The binder covers a patch of a Nocardia thermonuclease family protein formed mainly by helices, together with neighboring loops and a little strand. This surface mixes nonpolar and aromatic side chains with charged ones, and the binder, a 68-residue minibinder, meets it with strands and loops.

Target sequence: MSRVIDGDTVAILRDSSEVKIRMLGLDTPETEDPRTPVQCFGAEAAHHATALLAHKRVLVRPDPSQDRTDRYGRLLAYVWVDGALFNLDQIAQGFGYEYTYSPSHPYRYQREFHAAARYARAHDLGLWSPATCNGVTD

Starting binder sequence: MLKVIVRDEDGDIENEFKARDNAFVLVERKDEDGDLEVLGAAKAVEGKPVEMYDKSDEKFTVTVKKED

The predicted pose of the binder on its target:
């Protein structure tokens, strides 16, 4: 694994070229978009992704029901590390929101991602805490 | 690391996988063709077994314990 770009986007090396991966079903607060201010908990989400993914071997799997890449050329995929689906766990720990690109074309694990989002909110985790963002990251 | 074990109603293991402690994990079982079916998701914590159901409402028991 090459580097963490932000909480929902990483890069890996493939044949000496860097490939960006946009994690399916996950939307973390922005830190790297020059058109918007850094959002609440965005740095925390990126740091958490770094702590779990940096220097780790990860499994990257696309979802056959979804486009392989987005309009920016990023690979749309699920990322597993240490036996866990990182996309899902990032939501469950309150580092991001569940994201559905097309409601008429749900991704494979959408139901489980919604459960993770409910878990994070019910337990005031991460960005959901009144002490952090109270569920509002802008 | 923790070990997650998925058993059917007869106690037969349908899937077994490792997970980082306290991770929220995707729980799957292998069907008779070897394909994975999603049962649900849960926090990987040692404790009481958790019940989950497949699309046919068949019950599975999910046990989490420390890996030896």
């Amino acid at each position: 694994m090459s580097r963490v770009i932000d909480g929902d986007t990483v890069a890996i090396l493939r044949d000496s070229s860097e490939v960006k991966i946009r994690m399916l079903g996950l939307d973390t607060p922005e830190t790297e978009d020059p058109r918007t201010p850094v959002q609440c908990f965005g740095a925390e989400a990126a740091h958490h992704a770094t702590a779990l993914l940096a220097h780790k071997r990860v499994l990257v799997r696309p979802d056959p029901s979804q486009d392989r890449t987005d309009r920016y050329g990023r690979l749309l995929a699920y990322v597993w590390v240490d036996g866990a689906l990182f996309n899902l766990d990032q939501i469950a720990q309150g580092f991001g929101y569940e994201y559905t690109y097309s409601p008429s074309h749900p991704y494979r694990y959408q139901r489980e991602f919604h459960a993770a989002a409910r878990y994070a909110r019910a337990h005031d985790l991460g960005l959901w805490s009144p002490a952090t963002c109270n569920g509002v990251t802008d | 690391m923790l070990k997650v074990i998925v058993r059917d109603e007869d106690g037969d293991i349908e899937n077994e996988f490792k997970a980082r402690d306290n991770a929220f994990v995707l729980v799957e079982r292998k069907d008779e063709d070897g394909d994975l079916e999603v049962l649900g998701a849960a926090k990987a914590v040692e404790g009481k077994p958790v019940e989950m159901y497949d699309k046919s409402d068949e019950k599975f028991t999910v046990t989490v314990k420390k890996e030896d």

Every verdict on binding comes from a prediction of the interface, so structures and outcomes alike are computed, not measured. Each step tests a mutation on the current lead, the best design up to that point.

## Step 1: G40K

Q: Is the G40K variant predicted to be affinity-enhancing, affinity-reducing or neutral toward the target?

A: Affinity-reducing. Binder G40 lies in strand 4 and only grazes target E112. Lysine might seem a natural partner for that glutamate, but the variant cannot be placed reliably on the target. One possibility is that a site occupied by glycine has little room for a long, charged side chain. The starting design remains the current lead.

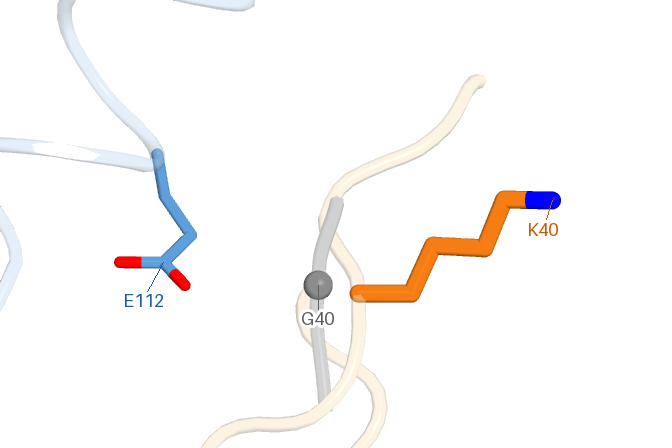
Close-up of G40K and target E112, with the old side chain in gray, the new one in orange and target residues in blue. Dashes in these pictures mark polar contacts in a single prediction; the text goes by what most predictions agree on, which may be fewer bonds.

## Step 2: K18Q

Q: For the K18Q variant, what is the direction of any predicted change in binding?

A: There is essentially no change. Binder K18, in strand 2, brushes the target loop at D82 and G83, and glutamine does the same. The lysine's positive charge therefore seems to contribute little, despite the nearby aspartate. The mutation is not kept.

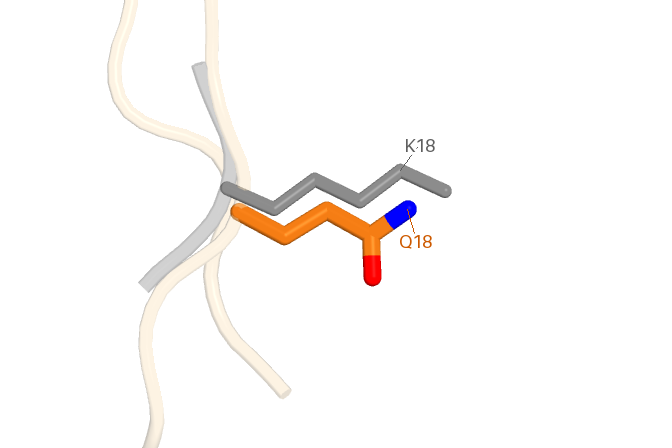
Close-up of K18Q, with no target residue near enough to be drawn.

## Step 3: V38L

Q: Is the V38L variant expected to hold on to the target more tightly?

A: Seemingly not; its predicted grip loosens a great deal. Binder V38, in strand 4, rests against target Y109 and E112, whereas the leucine variant has no dependable bound structure. Leucine is just as nonpolar but reaches farther, which suggests a tight space where shape matters. Valine stays.

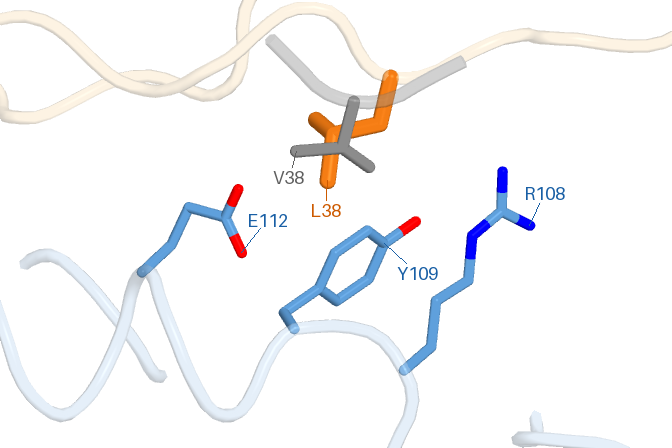
Close-up of V38L with target R108, Y109 and E112.

## Step 4: A41F

Q: Does A41F disrupt the binder's modelled association with the target?

A: No, association is predicted to improve. Binder A41, in strand 4, lies against target E112. Phenylalanine instead reaches L88, A115, A116 and Y119, a largely nonpolar helical surface that suits an aromatic ring.

Its neighbors adjust. Binder F24 gives up target L88 and A116 and settles against Q93, binder V25 meets target A84, and binder N22 loses a backbone hydrogen bond to Q93. The likely benefit is that two rings cover this surface more fully than one. The A41F variant becomes the current lead.

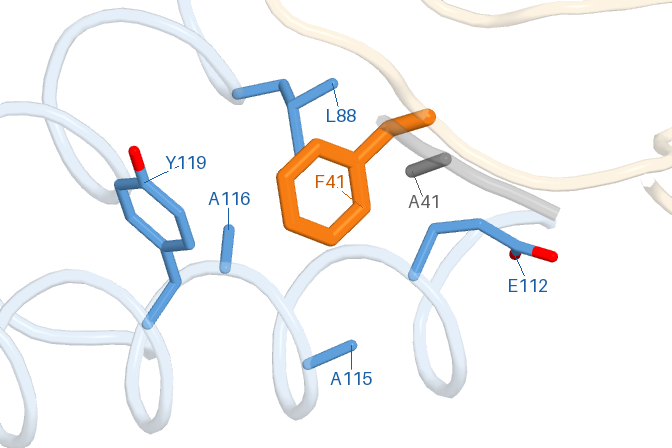
Close-up of A41F with target L88, E112, A115, A116 and Y119.

## Step 5: K18P

Q: If we make K18P, do we lose predicted affinity?

A: Yes, it falls. Proline skims target D82 and G83 much as lysine does, but nearby binder R20 loses its backbone-to-backbone hydrogen bond with D82. Since glutamine is tolerated here, the cost probably comes from proline itself, which restricts the backbone and lacks the amide hydrogen that strands use for pairing. The current lead is unchanged.

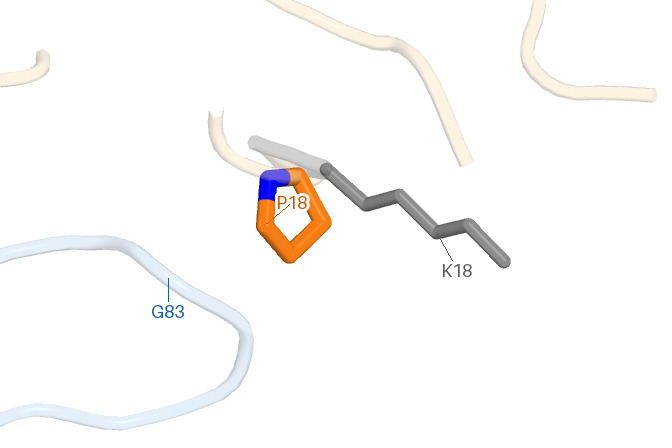
Close-up of K18P with target G83.

## Step 6: L39P

Q: Does the prediction class the L39P variant as affinity-enhancing, affinity-reducing or neutral?

A: Affinity-reducing. Binder L39, in strand 4, has only glancing contact with target R111, and proline adds a similarly faint touch on E112. Binder N22 regains its backbone hydrogen bond to target Q93, but binder K55 now sits close to the like-charged R111. That repulsion, or strain in the strand, may outweigh the restored bond. Leucine is retained.

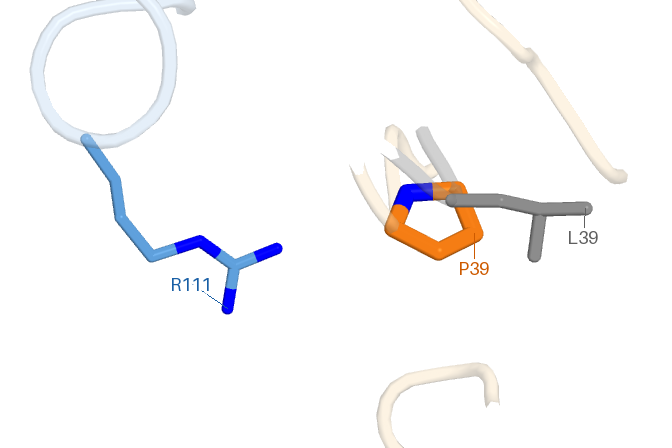
Close-up of L39P with target R111.

## Step 7: R20Y

Q: Which way, if either, does computed binding move for the R20Y variant?

A: Downward: it deteriorates. From a binder loop, R20 leans on target L52, forms a backbone hydrogen bond with D82 and makes a salt bridge with D89. Tyrosine lies against L52, D82, A84 and D89 and hydrogen-bonds to D89, while binder N22 recovers its bond to target Q93.

The salt bridge and the D82 backbone bond are gone, however. Broader packing by a neutral ring apparently does not make up for them on this acidic part of the target. Arginine stays.

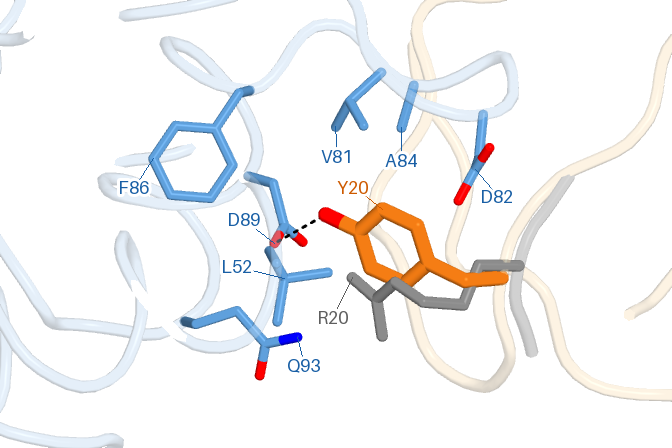
Close-up of R20Y with target L52, V81, D82, A84, F86, D89 and Q93.

## Step 8: V38P

Q: Does the V38P variant hold the target more tightly in the prediction?

A: Seemingly yes. Proline sits against the same target residues as valine, Y109 and E112, so the contacts alone do not explain the gain. Its compact ring may fit where the longer leucine does not, and it may steady a backbone shape that suits this site. V38P joins A41F in the current lead.

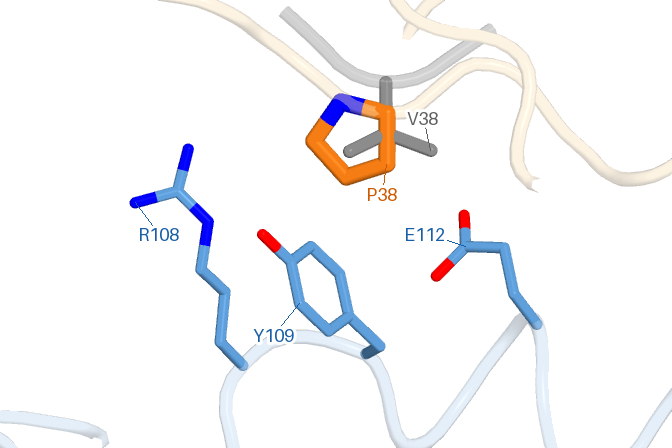
Close-up of V38P with target R108, Y109 and E112.

## Step 9: L26G

Q: Is L26G predicted to disrupt the binder's association with the target?

A: Yes, severely. In the current lead, binder L26 extends from strand 3 to nestle among target L85, Y109 and E112. With glycine there, no trustworthy binding arrangement emerges. Removing the side chain presumably leaves a hole in the nonpolar packing and may also loosen the strand. The mutation is dropped.

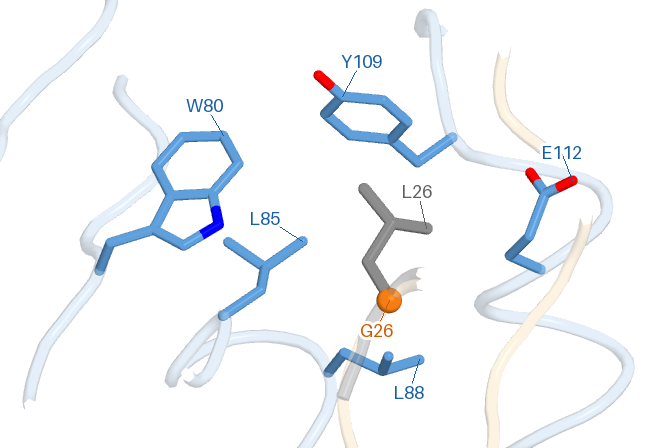
Close-up of L26G laid onto the earlier design's pose, with target W80, L85, L88, Y109 and E112.

## Step 10: T61I

Q: If we make T61I, should we expect to lose affinity?

A: No, predicted affinity is about the same. Binder position 61, in strand 6, has no lasting contact with the target as either threonine or isoleucine. A backbone hydrogen bond from binder L39 to target R111 disappears, at little apparent cost. The current lead keeps threonine.

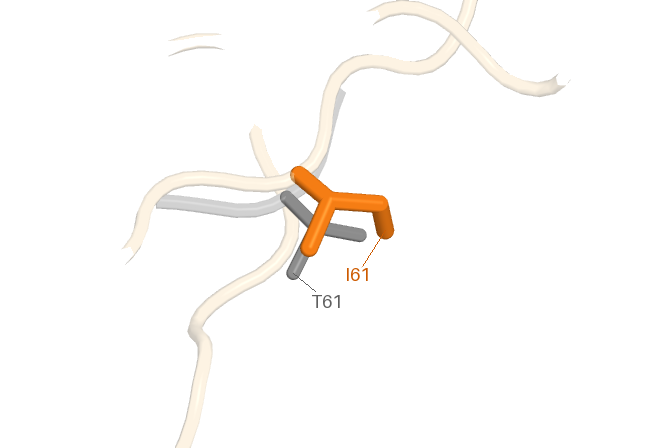
Close-up of T61I, with no target residue within drawing range.

## Step 11: L26Y

Q: Is the modelled effect of L26Y affinity-enhancing, affinity-reducing or neutral?

A: Strongly affinity-reducing. Leucine's fit against target L85, Y109 and E112 gives way to a complex whose arrangement is uncertain. Tyrosine is bulkier, more rigid and tipped with a polar hydroxyl, so it may not fit the same space. Together with the glycine result, this suggests a site that needs filling but has limited room. L26 stays.

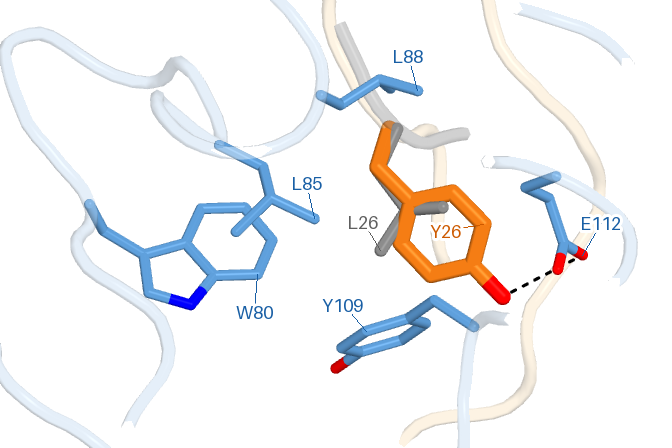
Close-up of L26Y with target W80, L85, L88, Y109 and E112.

## Step 12: F17W

Q: For the F17W variant, in which direction, if any, is binding predicted to shift?

A: Upward, by a large margin. Binder F17, in strand 2, hardly reaches target G83. Tryptophan lies against that glycine and hydrogen-bonds to its backbone.

Glycine leaves the main chain exposed, so a flat ring can approach closely, and tryptophan has a ring NH donor that phenylalanine lacks. This pairing of packing and hydrogen bonding probably accounts for the gain. The current lead now carries F17W+V38P+A41F.

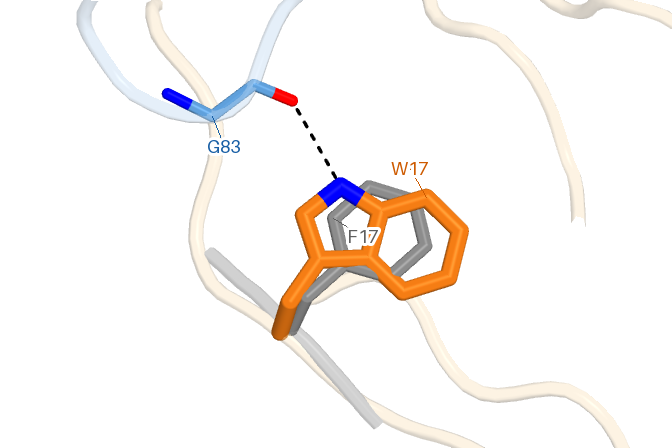
Close-up of F17W with target G83.

## Step 13: K18P

Q: With W17 next door, is the K18P variant expected to grip the target more tightly?

A: Seemingly not; its predicted hold weakens again. Lysine and proline both just skim target D82 and G83, and this time no contact is lost elsewhere. The bond lost in step 5 thus cannot be the whole explanation, while an ill-suited backbone in strand 2 would fit both results. Lysine is kept.

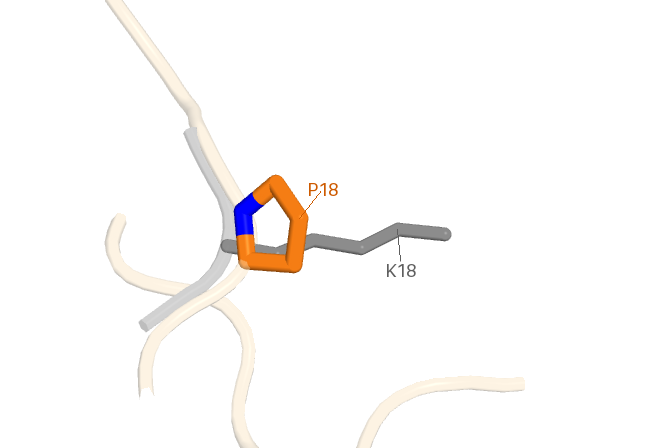
Close-up of K18P, with no target residue close enough to appear.

## Step 14: G40R

Q: Does G40R disrupt the computed association with the target?

A: Yes, and the predicted disruption is large. Like glycine, arginine makes only marginal contact with target E112, forming no salt bridge. Binder E28 gains a salt bridge with target R108, but binder L26 loses its contact with target L85, and binder K55 approaches the positively charged R111.

As with lysine in step 1, a long basic side chain may crowd this position and shift the binder. Glycine remains in the current lead.

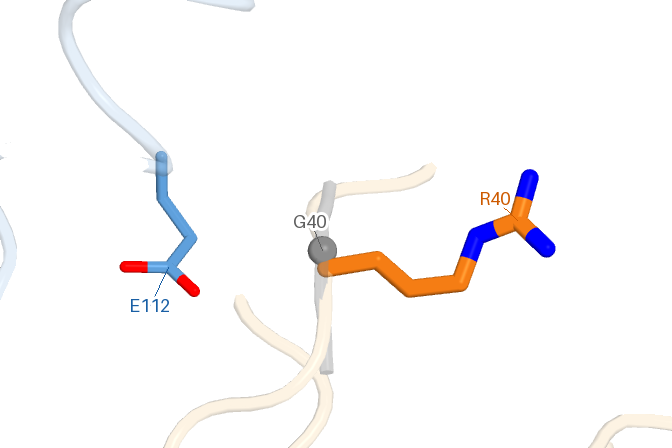
Close-up of G40R with target E112.

## Step 15: D57G

Q: If we make D57G, does the model predict a loss of affinity?

A: No, predicted affinity is roughly maintained. Neither aspartate nor glycine at this position in binder strand 6 engages the target consistently, which probably explains why removing the charge matters so little. The mutation is not carried forward.

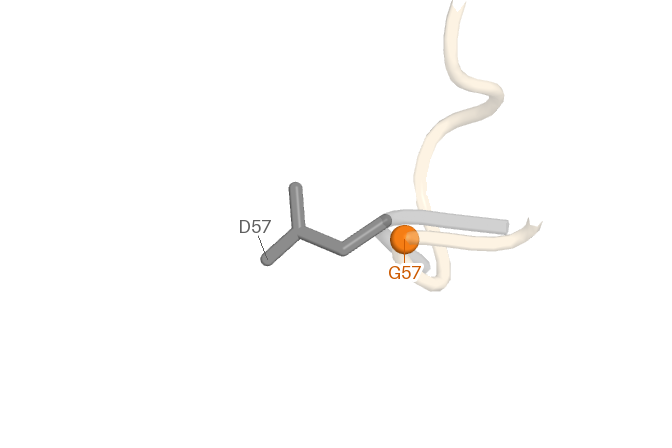
Close-up of D57G, with no target residue near enough to be shown.

## Step 16: F24H

Q: By prediction, is the F24H variant affinity-enhancing, affinity-reducing or neutral?

A: Affinity-reducing. Binder F24, in strand 3, makes a backbone hydrogen bond to target D89 and lies across D89, A92, Q93 and Y119. Histidine keeps that bond and adds another to D89, but its smaller, more polar ring packs against only D89 and A92. Losing Q93 and Y119 seems to cost more than the new bond provides. Phenylalanine stays.

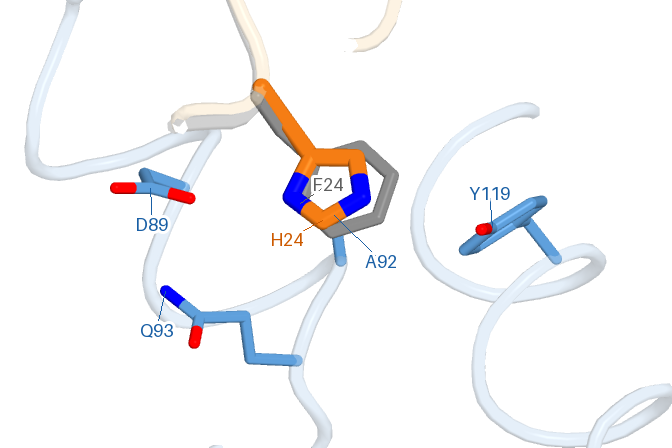
Close-up of F24H with target D89, A92, Q93 and Y119.

## What the target wants

The best design overall is F17W+V38P+A41F. It is predicted to bind far better than the starting design, and its interface is modelled with confidence.

Final binder sequence: MLKVIVRDEDGDIENEWKARDNAFVLVERKDEDGDLEPLGFAKAVEGKPVEMYDKSDEKFTVTVKKED

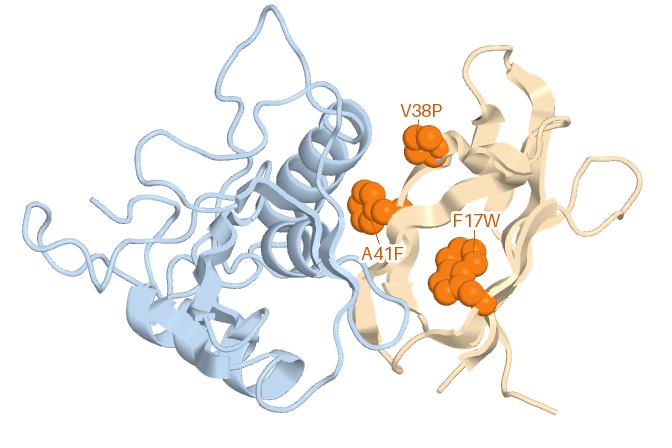
The whole final complex, with the target in pale blue, the binder in pale orange and side chains that differ from the start as orange spheres.

The predictions favor large nonpolar rings on the target's helices: binder F41 against L88, A115, A116 and Y119, and binder F24 across D89, A92, Q93 and Y119. Around target Y109 and E112 they favor a closer match of size, with a medium aliphatic leucine at binder position 26 and a compact residue at 38, where proline does best of those tried. At the target's D82–G83 loop, they favor tryptophan at binder position 17 to pack and donate a hydrogen bond, and arginine at 20 to bond with the D82 backbone and pair with the charge of D89.

They disfavor long basic side chains at binder position 40, leucine at 38, glycine or tyrosine at 26, and proline at 18 or 39. They also disfavor trading the salt bridge of R20 or the broad packing of F24 for a hydrogen bond to target D89. The mutations tried at binder positions 57 and 61, away from the interface, make little predicted difference.